The starting design was a 118-residue nanobody (VHH) modelled against a ricin B lectin domain-containing protein from Nonomuraea.

Target sequence: MLERVLTMTVATAATLALAAAPARAGDGPWEKARYDAREGSVLVDADRKRITVCDKLRDGTAVRAEYTTTRDQAWTAQAPQGGCRTRRTWLTRITGFRLCTGHLNLGRIAWDGCRHRVKTPDSGRARHHRPFGGSPGE

Starting nanobody: QVQLQESGGGLVQPGGSLRLSCAASGFTLRNYMMSWVRQAPGEGREWVSSILPKGGYTYYADSVKGRFTIARDNVKNTLYLLMDSLKSDDTAVYYCARHEGEPEFSSWGQGTQVTVSS

The predicted pose of the binder on its target:
Amino acid sequence: MLERVLTMTVATAATLALAAAPARAGDGPWEKARYDAREGSVLVDADRKRITVCDKLRDGTAVRAEYTTTRDQAWTAQAPQGGCRTRRTWLTRITGFRLCTGHLNLGRIAWDGCRHRVKTPDSGRARHHRPFGGSPGE
Amino acid sequence: QVQLQESGGGLVQPGGSLRLSCAASGFTLRNYMMSWVRQAPGEGREWVSSILPKGGYTYYADSVKGRFTIARDNVKNTLYLLMDSLKSDDTAVYYCARHEGEPEFSSWGQGTQVTVSS
């Protein structure tokens, strides 16, 4: 019984979002899904359990990912200015995402719009991440 | 302001049953992923059960599957944990928690003690 595993692995090193060409959806269950634009990028890992959004500009452009998961859930993740943010699923898997951009206006963000949705086909073989280490002997 | 208040704990004999309640205020319970988490004396926190927003799909730790039931009452804005066939290993302080992200918790209650002892 390892369902109680507390994982301290939340501190994953940010994946650099400066990967090259315009995004293409993953073709199969073991491929990462990436979308890359001038303002920012989004990467979903092959197991569909991790999404990283990066802001490529330090000029007040704001960047977030809007993403969906299994069981009809919807979430967002916003990148820090000029940096990246990673979010994980636990009991669900990411089914698609879109990159959204905005700009700072008087200390708040005005969101301008989102790019097309990228589907992330589920491999069906990914193990879910457990947020608590309830395993014996931890 | 977000508040969670657990109740319904107590002393019970092995094989007994309890219903825990978690009254939520400051937010609409149905719109958030919610969990029960327990902590036995001298141990780390152990996830027990979760319920997803909207459709209310539920998940259970293997150690409680078939014995515990998570439910919510959207009219009373209250989360429940129905515990049957209690064992000594179930002795713990039980917390309800609201998630911010799927693995990320944003708010916790103060906990309610459950003690299973002969």
């Amino acid at each position: 019984m390892l369902e109680r595993v507390l994982t301290m692995t939340v501190a994953t090193a940010a994946t650099l979002a400066l990967a090259a060409a315009p995004a293409r959806a993953g073709d199969g269950p073991w491929e990462k899904a990436r979308y890359d634009a001038r303002e920012g990028s989004v990467l979903v890992d092959a197991d569909r359990k991790r999404i990283t959004v990066c802001d490529k500009l330090r000029d007040g452009t704001a960047v977030r990912a809007e993403y969906t998961t299994t069981r009809d859930q919807a979430w967002t993740a916003q990148a820090p200015q000029g940096g990246c943010r990673t979010r994980r699923t636990w009991l669900t898997r990411i089914t698609g995402f879109r990159l959204c951009t905005g700009h700072l206006n008087l200390g708040r963000i005005a969101w301008d719009g989102c790019r097309h949705r990228v589907k992330t086909p589920d491999s069906g073989r990914a193990r879910h991440h457990r947020p608590f280490g309830g395993s014996p002997g931890e | 302001q977000v508040q969670l208040q657990e109740s319904g704990g107590g002393l019970v004999q092995p094989g007994g049953s309890l219903r825990l309640s978690c009254a939520a205020s400051g937010f609409t319970l149905r719109n958030y992923m919610m969990s029960w988490v327990r902590q036995a004396p001298g141990e780390g926190r152990e996830w027990v059960s979760s319920i997803l927003p909207k459709g209310g799909y539920t998940y259970y730790a293997d150690s409680v599957k078939g014995r515990f039931t998570i439910a919510r009452d959207n009219v009373k804005n209250t989360l429940y944990l129905l515990m049957d066939s209690l064992k000594s290993d179930d002795t713990a302080v039980y917390y309800c928690a609201r998630h911010e992200g799927e693995p990320e918790f944003s708010s916790w209650g103060q906990g309610t003690q459950v003690t299973v002892s002969s």

Numbering runs sequentially along each chain and follows no antibody scheme. The binder's CDR2 lay against target Arg71, Gln73 and Leu91, while CDR3 followed the target from Arg88 into the loop spanning Thr89 to Thr92. Binder Met33, Trp47 and His99 gathered around that loop's Trp90. All structures and binding changes here came from computational prediction, and none was measured.

## Design 1: position 57

The binder with Tyr57 to Ser was a far weaker predicted hit than the start. In CDR2, Tyr57 had rested against target Arg71 and hydrogen-bonded to it. The variant had no reliable pose, perhaps because serine is too small to cover that arginine.

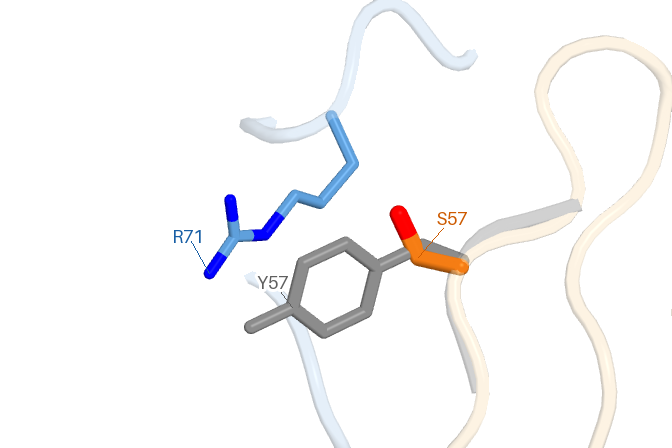
Tyr57 to Ser on the earlier pose, with the old side chain gray, the new one orange and target Arg71 blue. Only one of the repeated predictions is pictured each time, with dashes for its possible hydrogen bonds; the text follows the consensus of the predictions, so the two can differ.

## Design 2: positions 100, 101, 102

Checked in silico, Glu100 to Phe, Gly101 to Ser and Glu102 to Phe looked like a major downgrade. In CDR3, Glu102 had hydrogen-bonded to the backbone of target Trp90, Leu91 and Thr92, which a phenyl ring cannot do. That may explain why no convincing complex emerged.

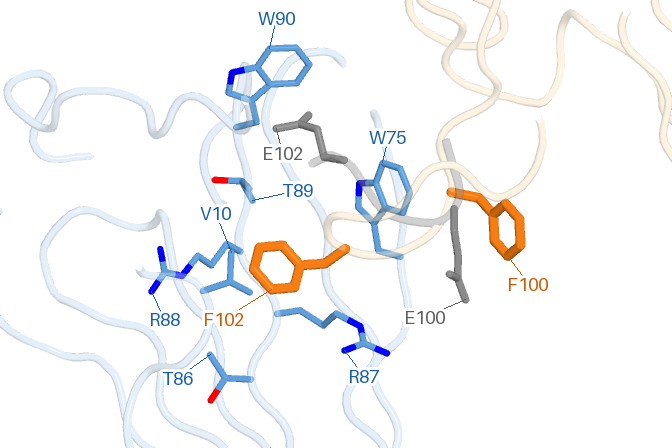
Glu102 to Phe and Glu100 to Phe on the earlier pose, near target Trp75 and Trp90.

## Design 3: positions 99, 104

His99 to Trp with Glu104 to Trp was predicted to weaken binding sharply. His99 had leaned on target Trp90, while Glu104 only grazed target Arg87 and Arg88. Two bulky rings may have crowded CDR3, though the pose was too uncertain to tell.

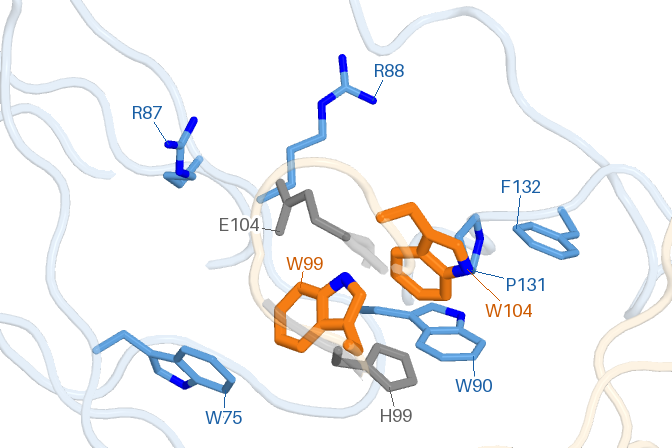
His99 to Trp and Glu104 to Trp on the earlier pose, near target Arg87, Arg88 and Trp90.

## Design 4: positions 53, 59, 100

The computed effect of Pro53 to Ser, Tyr59 to Ser and Glu100 to Met on binding was strongly negative. In CDR2, Pro53 had touched target Gln73, and Tyr59 had covered target Leu91 and bonded to its backbone. Serines probably offered less packing, but no dependable pose confirmed this.

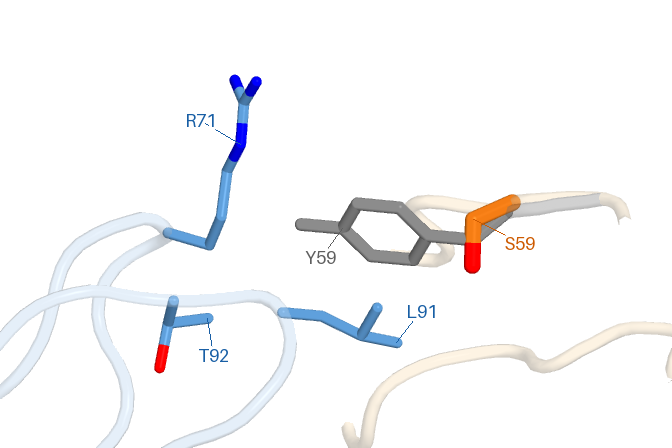
Tyr59 to Ser on the earlier pose, beside target Arg71, Leu91 and Thr92.

## Design 5: positions 59, 100, 101

When Tyr59 to Met, Glu100 to Asp and Gly101 to Tyr were modelled, the complex was greatly destabilized and had no clear pose. Methionine lacks tyrosine's hydrogen-bonding hydroxyl, and Tyr101 added bulk where glycine had skimmed target Trp75. Any of the three mutations could have contributed.

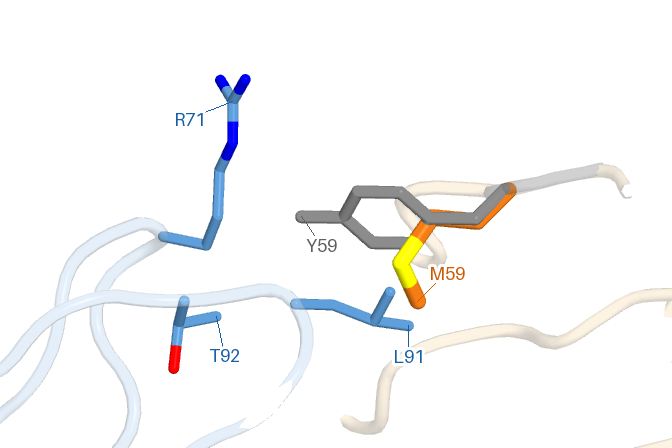
Tyr59 to Met on the earlier pose, beside target Arg71, Leu91 and Thr92.

## Design 6: positions 53, 100, 102

Our calculations indicated that Pro53 to Leu, Glu100 to Val and Glu102 to Met strongly disfavored complex formation. Methionine roughly matches glutamate's length but lacks the carboxylate that Glu102 offered the target loop, one plausible reason the binder could not be placed reliably.

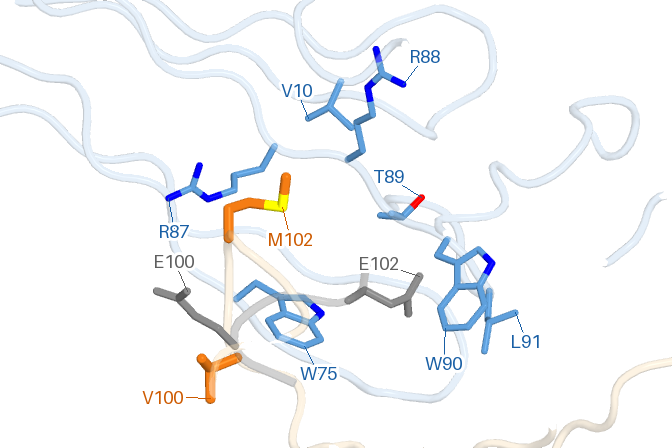
Glu102 to Met and Glu100 to Val on the earlier pose, near target Trp75, Trp90 and Leu91.

## Design 7: positions 50, 102, 105

The binder with Ser50 to Asn, Glu102 to Asp and Phe105 to Arg was a much weaker predicted hit than the start. Ser50 had only brushed the target, and Phe105 had no consistent contact. The pose was unresolved, but Asp102 may have been too short to reach the target backbone.

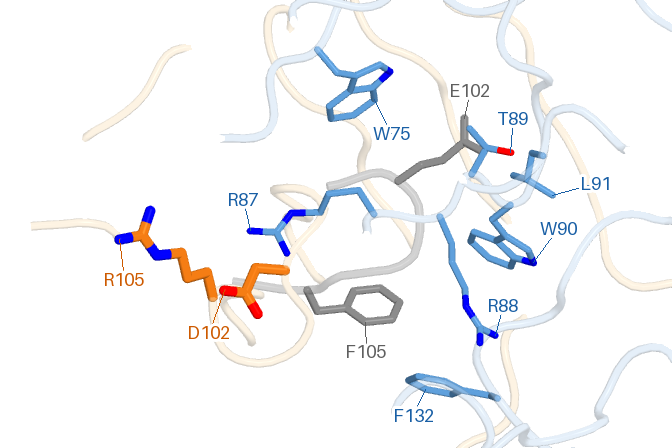
Glu102 to Asp and Phe105 to Arg on the earlier pose, near target Thr89, Trp90 and Leu91.

## Design 8: position 53

Checked in silico, Pro53 to Ala looked like an upgrade, and it became the best design so far. Alanine kept the backbone hydrogen bond to target Gln73 as the pose shifted. Binder Lys54 gained its own backbone bond to Gln73, Met33 met target Trp75, and Glu100 formed a salt bridge with target Arg87. These gains apparently outweighed the hydrogen bonds lost by binder Tyr57 and Tyr59.

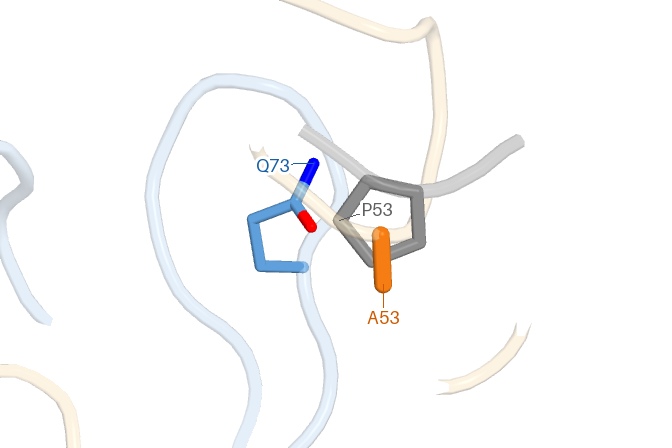
Pro53 to Ala beside target Gln73.

## Design 9: positions 101, 102

Gly101 to Lys with Glu102 to Val was predicted to weaken binding greatly relative to design 8. Valine's side chain cannot reproduce Glu102's hydrogen bonds to the target loop. That loss, or lysine's added bulk, may have left the binder without a clear pose.

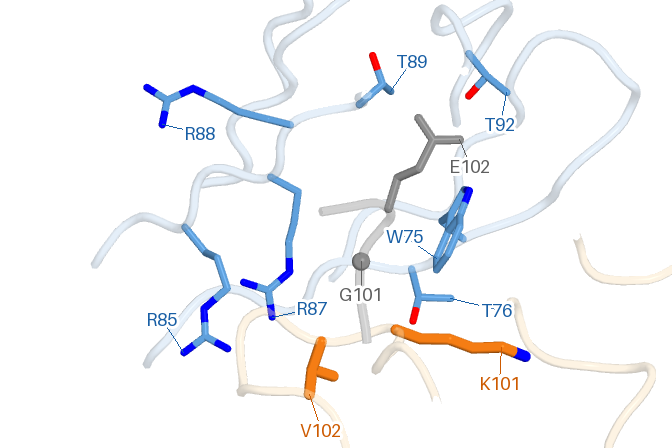
Glu102 to Val and Gly101 to Lys on the earlier pose, near target Trp75, Thr89 and Thr92.

## Design 10: positions 52, 57

The modelled effect of Leu52 to Phe and Tyr57 to Arg on binding was negative. Phe52 kept leucine's contacts with target Arg71 and Gln73 and also reached Leu91 and Thr92. However, Arg57 put a positive charge beside target Arg71, and Ala53 lost its bond to Gln73, which probably cost more than the extra packing gained.

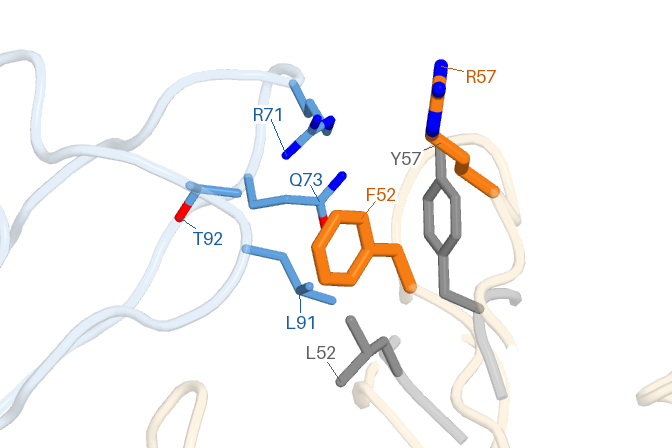
Leu52 to Phe and Tyr57 to Arg with target Arg71, Gln73, Leu91 and Thr92.

## Design 11: position 100

When Glu100 to Asp was modelled, the complex was severely destabilized. Glu100 had paired with target Arg87, and aspartate offers the same charge with less reach. No trustworthy pose emerged, and the contacts alone did not explain so large a drop.

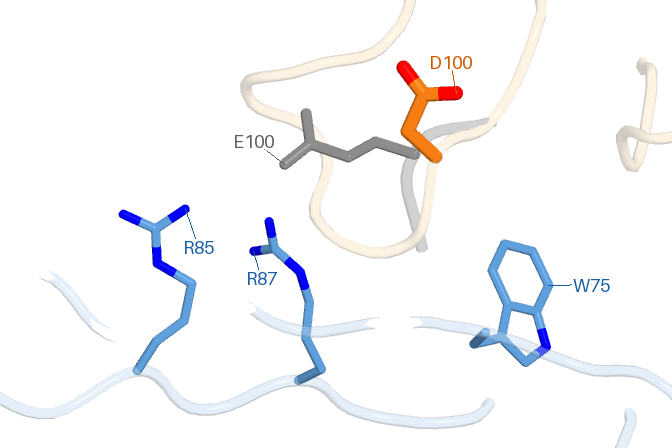
Glu100 to Asp on the earlier pose, near target Trp75, Arg85 and Arg87.

## Design 12: positions 50, 59, 105

Our calculations indicated that Ser50 to Ala, Tyr59 to Arg and Phe105 to Asp heavily disfavored complex formation. Tyr59 had lain against target Leu91. Arginine probably suited that hydrophobic spot near target Arg71 poorly, though the pose was uncertain and the mutations were not separated.

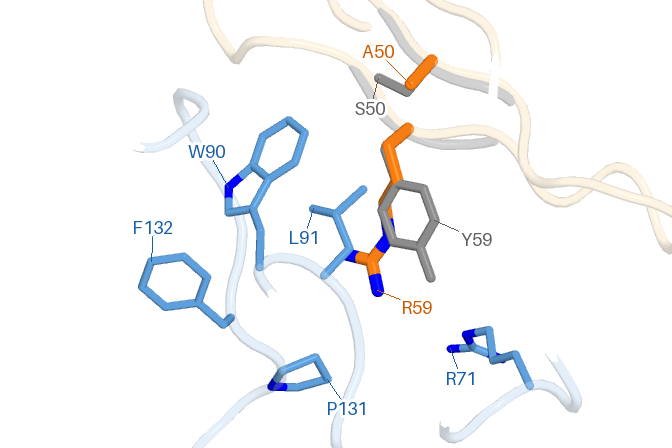
Tyr59 to Arg and Ser50 to Ala on the earlier pose, near target Arg71, Trp90 and Leu91.

## Design 13: position 102

The binder with Glu102 to Phe was a far weaker predicted hit than the best design so far. This mutation alone was enough to lose a well-defined pose, suggesting that hydrophobic bulk could not replace glutamate's hydrogen bonds to target Trp90, Leu91 and Thr92.

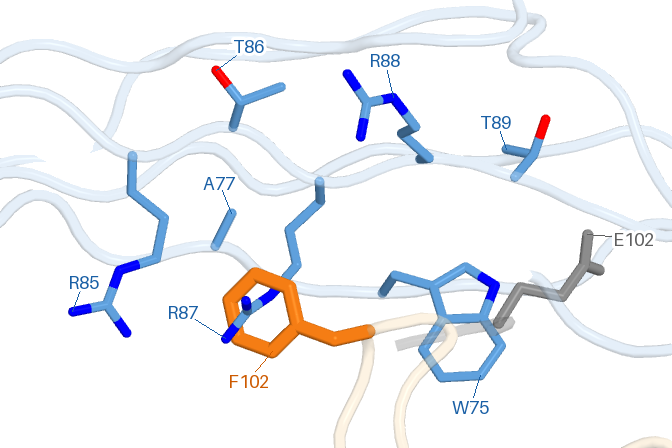
Glu102 to Phe on the earlier pose, near target Trp75, Arg87 and Thr89.

## Design 14: positions 50, 100

Checked in silico, Ser50 to Val with Glu100 to Phe looked like an upgrade on design 8, and both were carried forward. In a shifted pose, Val50 in CDR2 pressed against target Trp90, which serine had hardly reached. Phe100 gave up the salt bridge and only grazed target Trp75 and Arg87. The new hydrophobic packing may have compensated, but neither mutation was tried alone.

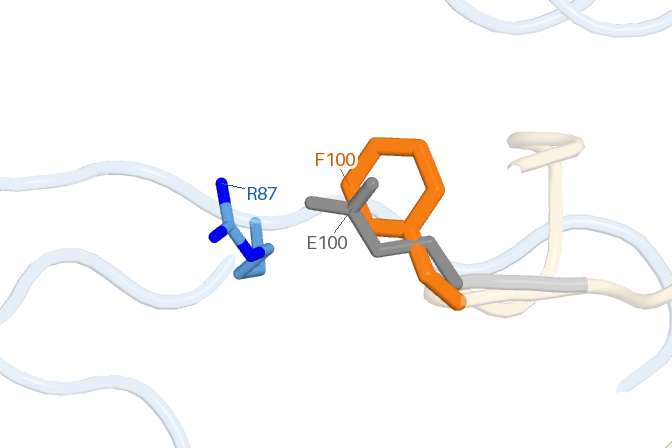
Glu100 to Phe beside target Arg87, with the old binder laid onto the new pose.

## Design 15: positions 54, 57, 103

Lys54 to Glu, Tyr57 to Arg and Pro103 to Asp were predicted to weaken binding relative to design 14. The binder moved, position 54 lost its contacts with target Asp72 and Gln73, and Arg57 again sat by target Arg71. Asp103 gained a hydrogen bond to target His129, apparently too little to offset the changes in CDR2.

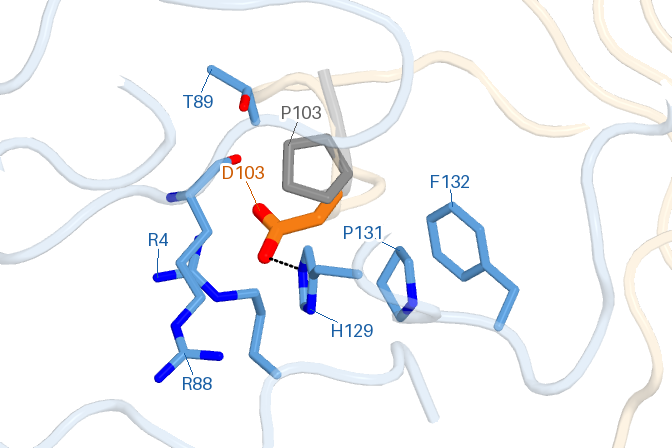
Pro103 to Asp near target Arg88, His129 and Pro131, with the old binder laid onto the new pose.

## Design 16: positions 53, 103

The computed effect of Ala53 to Arg and Pro103 to Gly on binding was negative. As the pose shifted, Arg53 kept the backbone bond to target Gln73 and added contacts with target Ala74. Gly103 lost most of proline's contact with target Arg88 and may have made CDR3 too flexible.

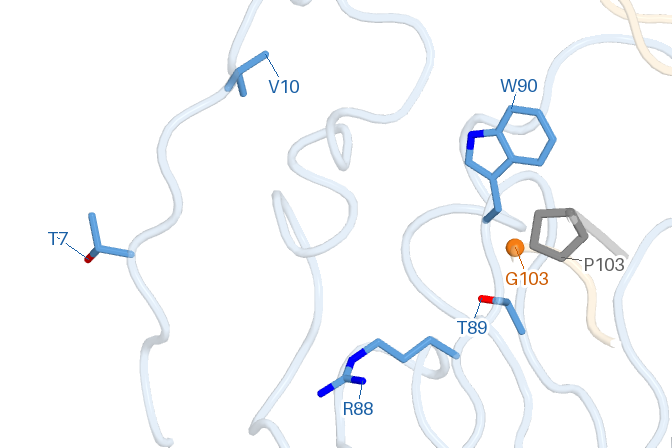
Pro103 to Gly near target Arg88, Thr89 and Trp90.

## Design 17: positions 50, 100, 103

When Val50 to Ser, Phe100 to Glu and Pro103 to Ala were modelled, the complex was stabilized relative to design 14, and all three were kept. The pose shifted, restoring Glu100's salt bridge with target Arg87, while Met33 left target Trp90. Ala103 formed a backbone-to-backbone hydrogen bond with target Arg88, plausibly using the amide hydrogen that proline lacks. The other two mutations were reversions, so Ala103 alone distinguished this design from design 8.

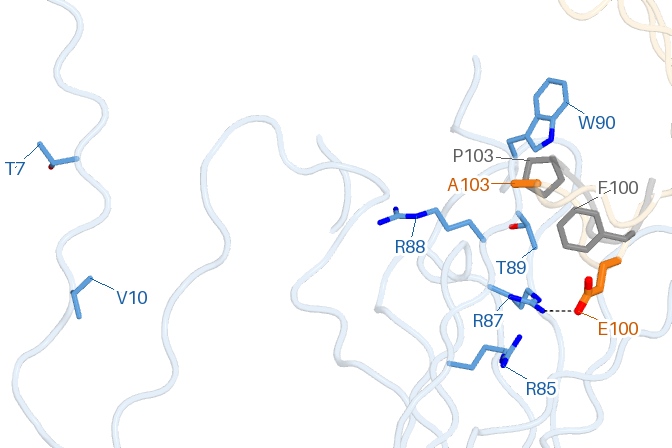
Pro103 to Ala and Phe100 to Glu with target Arg87 and Arg88.

## What the predictions favored

Design 17 was the best overall. It differed from the start only by Pro53 to Ala and Pro103 to Ala, and had a confidently modelled interface with far better predicted binding.

Final nanobody: QVQLQESGGGLVQPGGSLRLSCAASGFTLRNYMMSWVRQAPGEGREWVSSILAKGGYTYYADSVKGRFTIARDNVKNTLYLLMDSLKSDDTAVYYCARHEGEAEFSSWGQGTQVTVSS

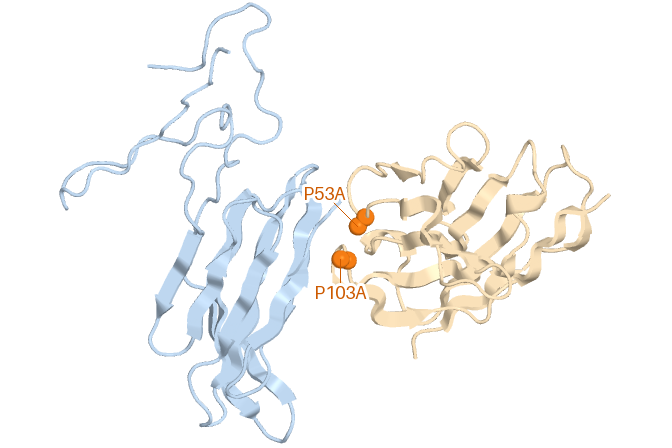
The final complex, with the target pale blue, the binder pale orange and side chains that differ from the start as orange spheres.

The predictions favored a glutamate at binder position 102, hydrogen-bonded to the target backbone from Trp90 to Thr92. They preferred alanine to proline at 53 and 103, where the binder's backbone bonded to target Gln73 and Arg88. Tyrosines at 57 and 59 covered target Arg71 and Leu91, with Leu52 and Lys54 completing the CDR2 patch. Framework Trp47 met target Trp90, while binder Met33 and His99 met target Trp75. At 100, glutamate paired with target Arg87, although phenylalanine was accepted alongside Val50.

The predictions argued most clearly against replacing Glu102, shortening Glu100 to aspartate or shrinking Tyr57 to serine. Arginine at 57 or 59 and glycine at 103 also fared poorly, though each was tried only with other mutations.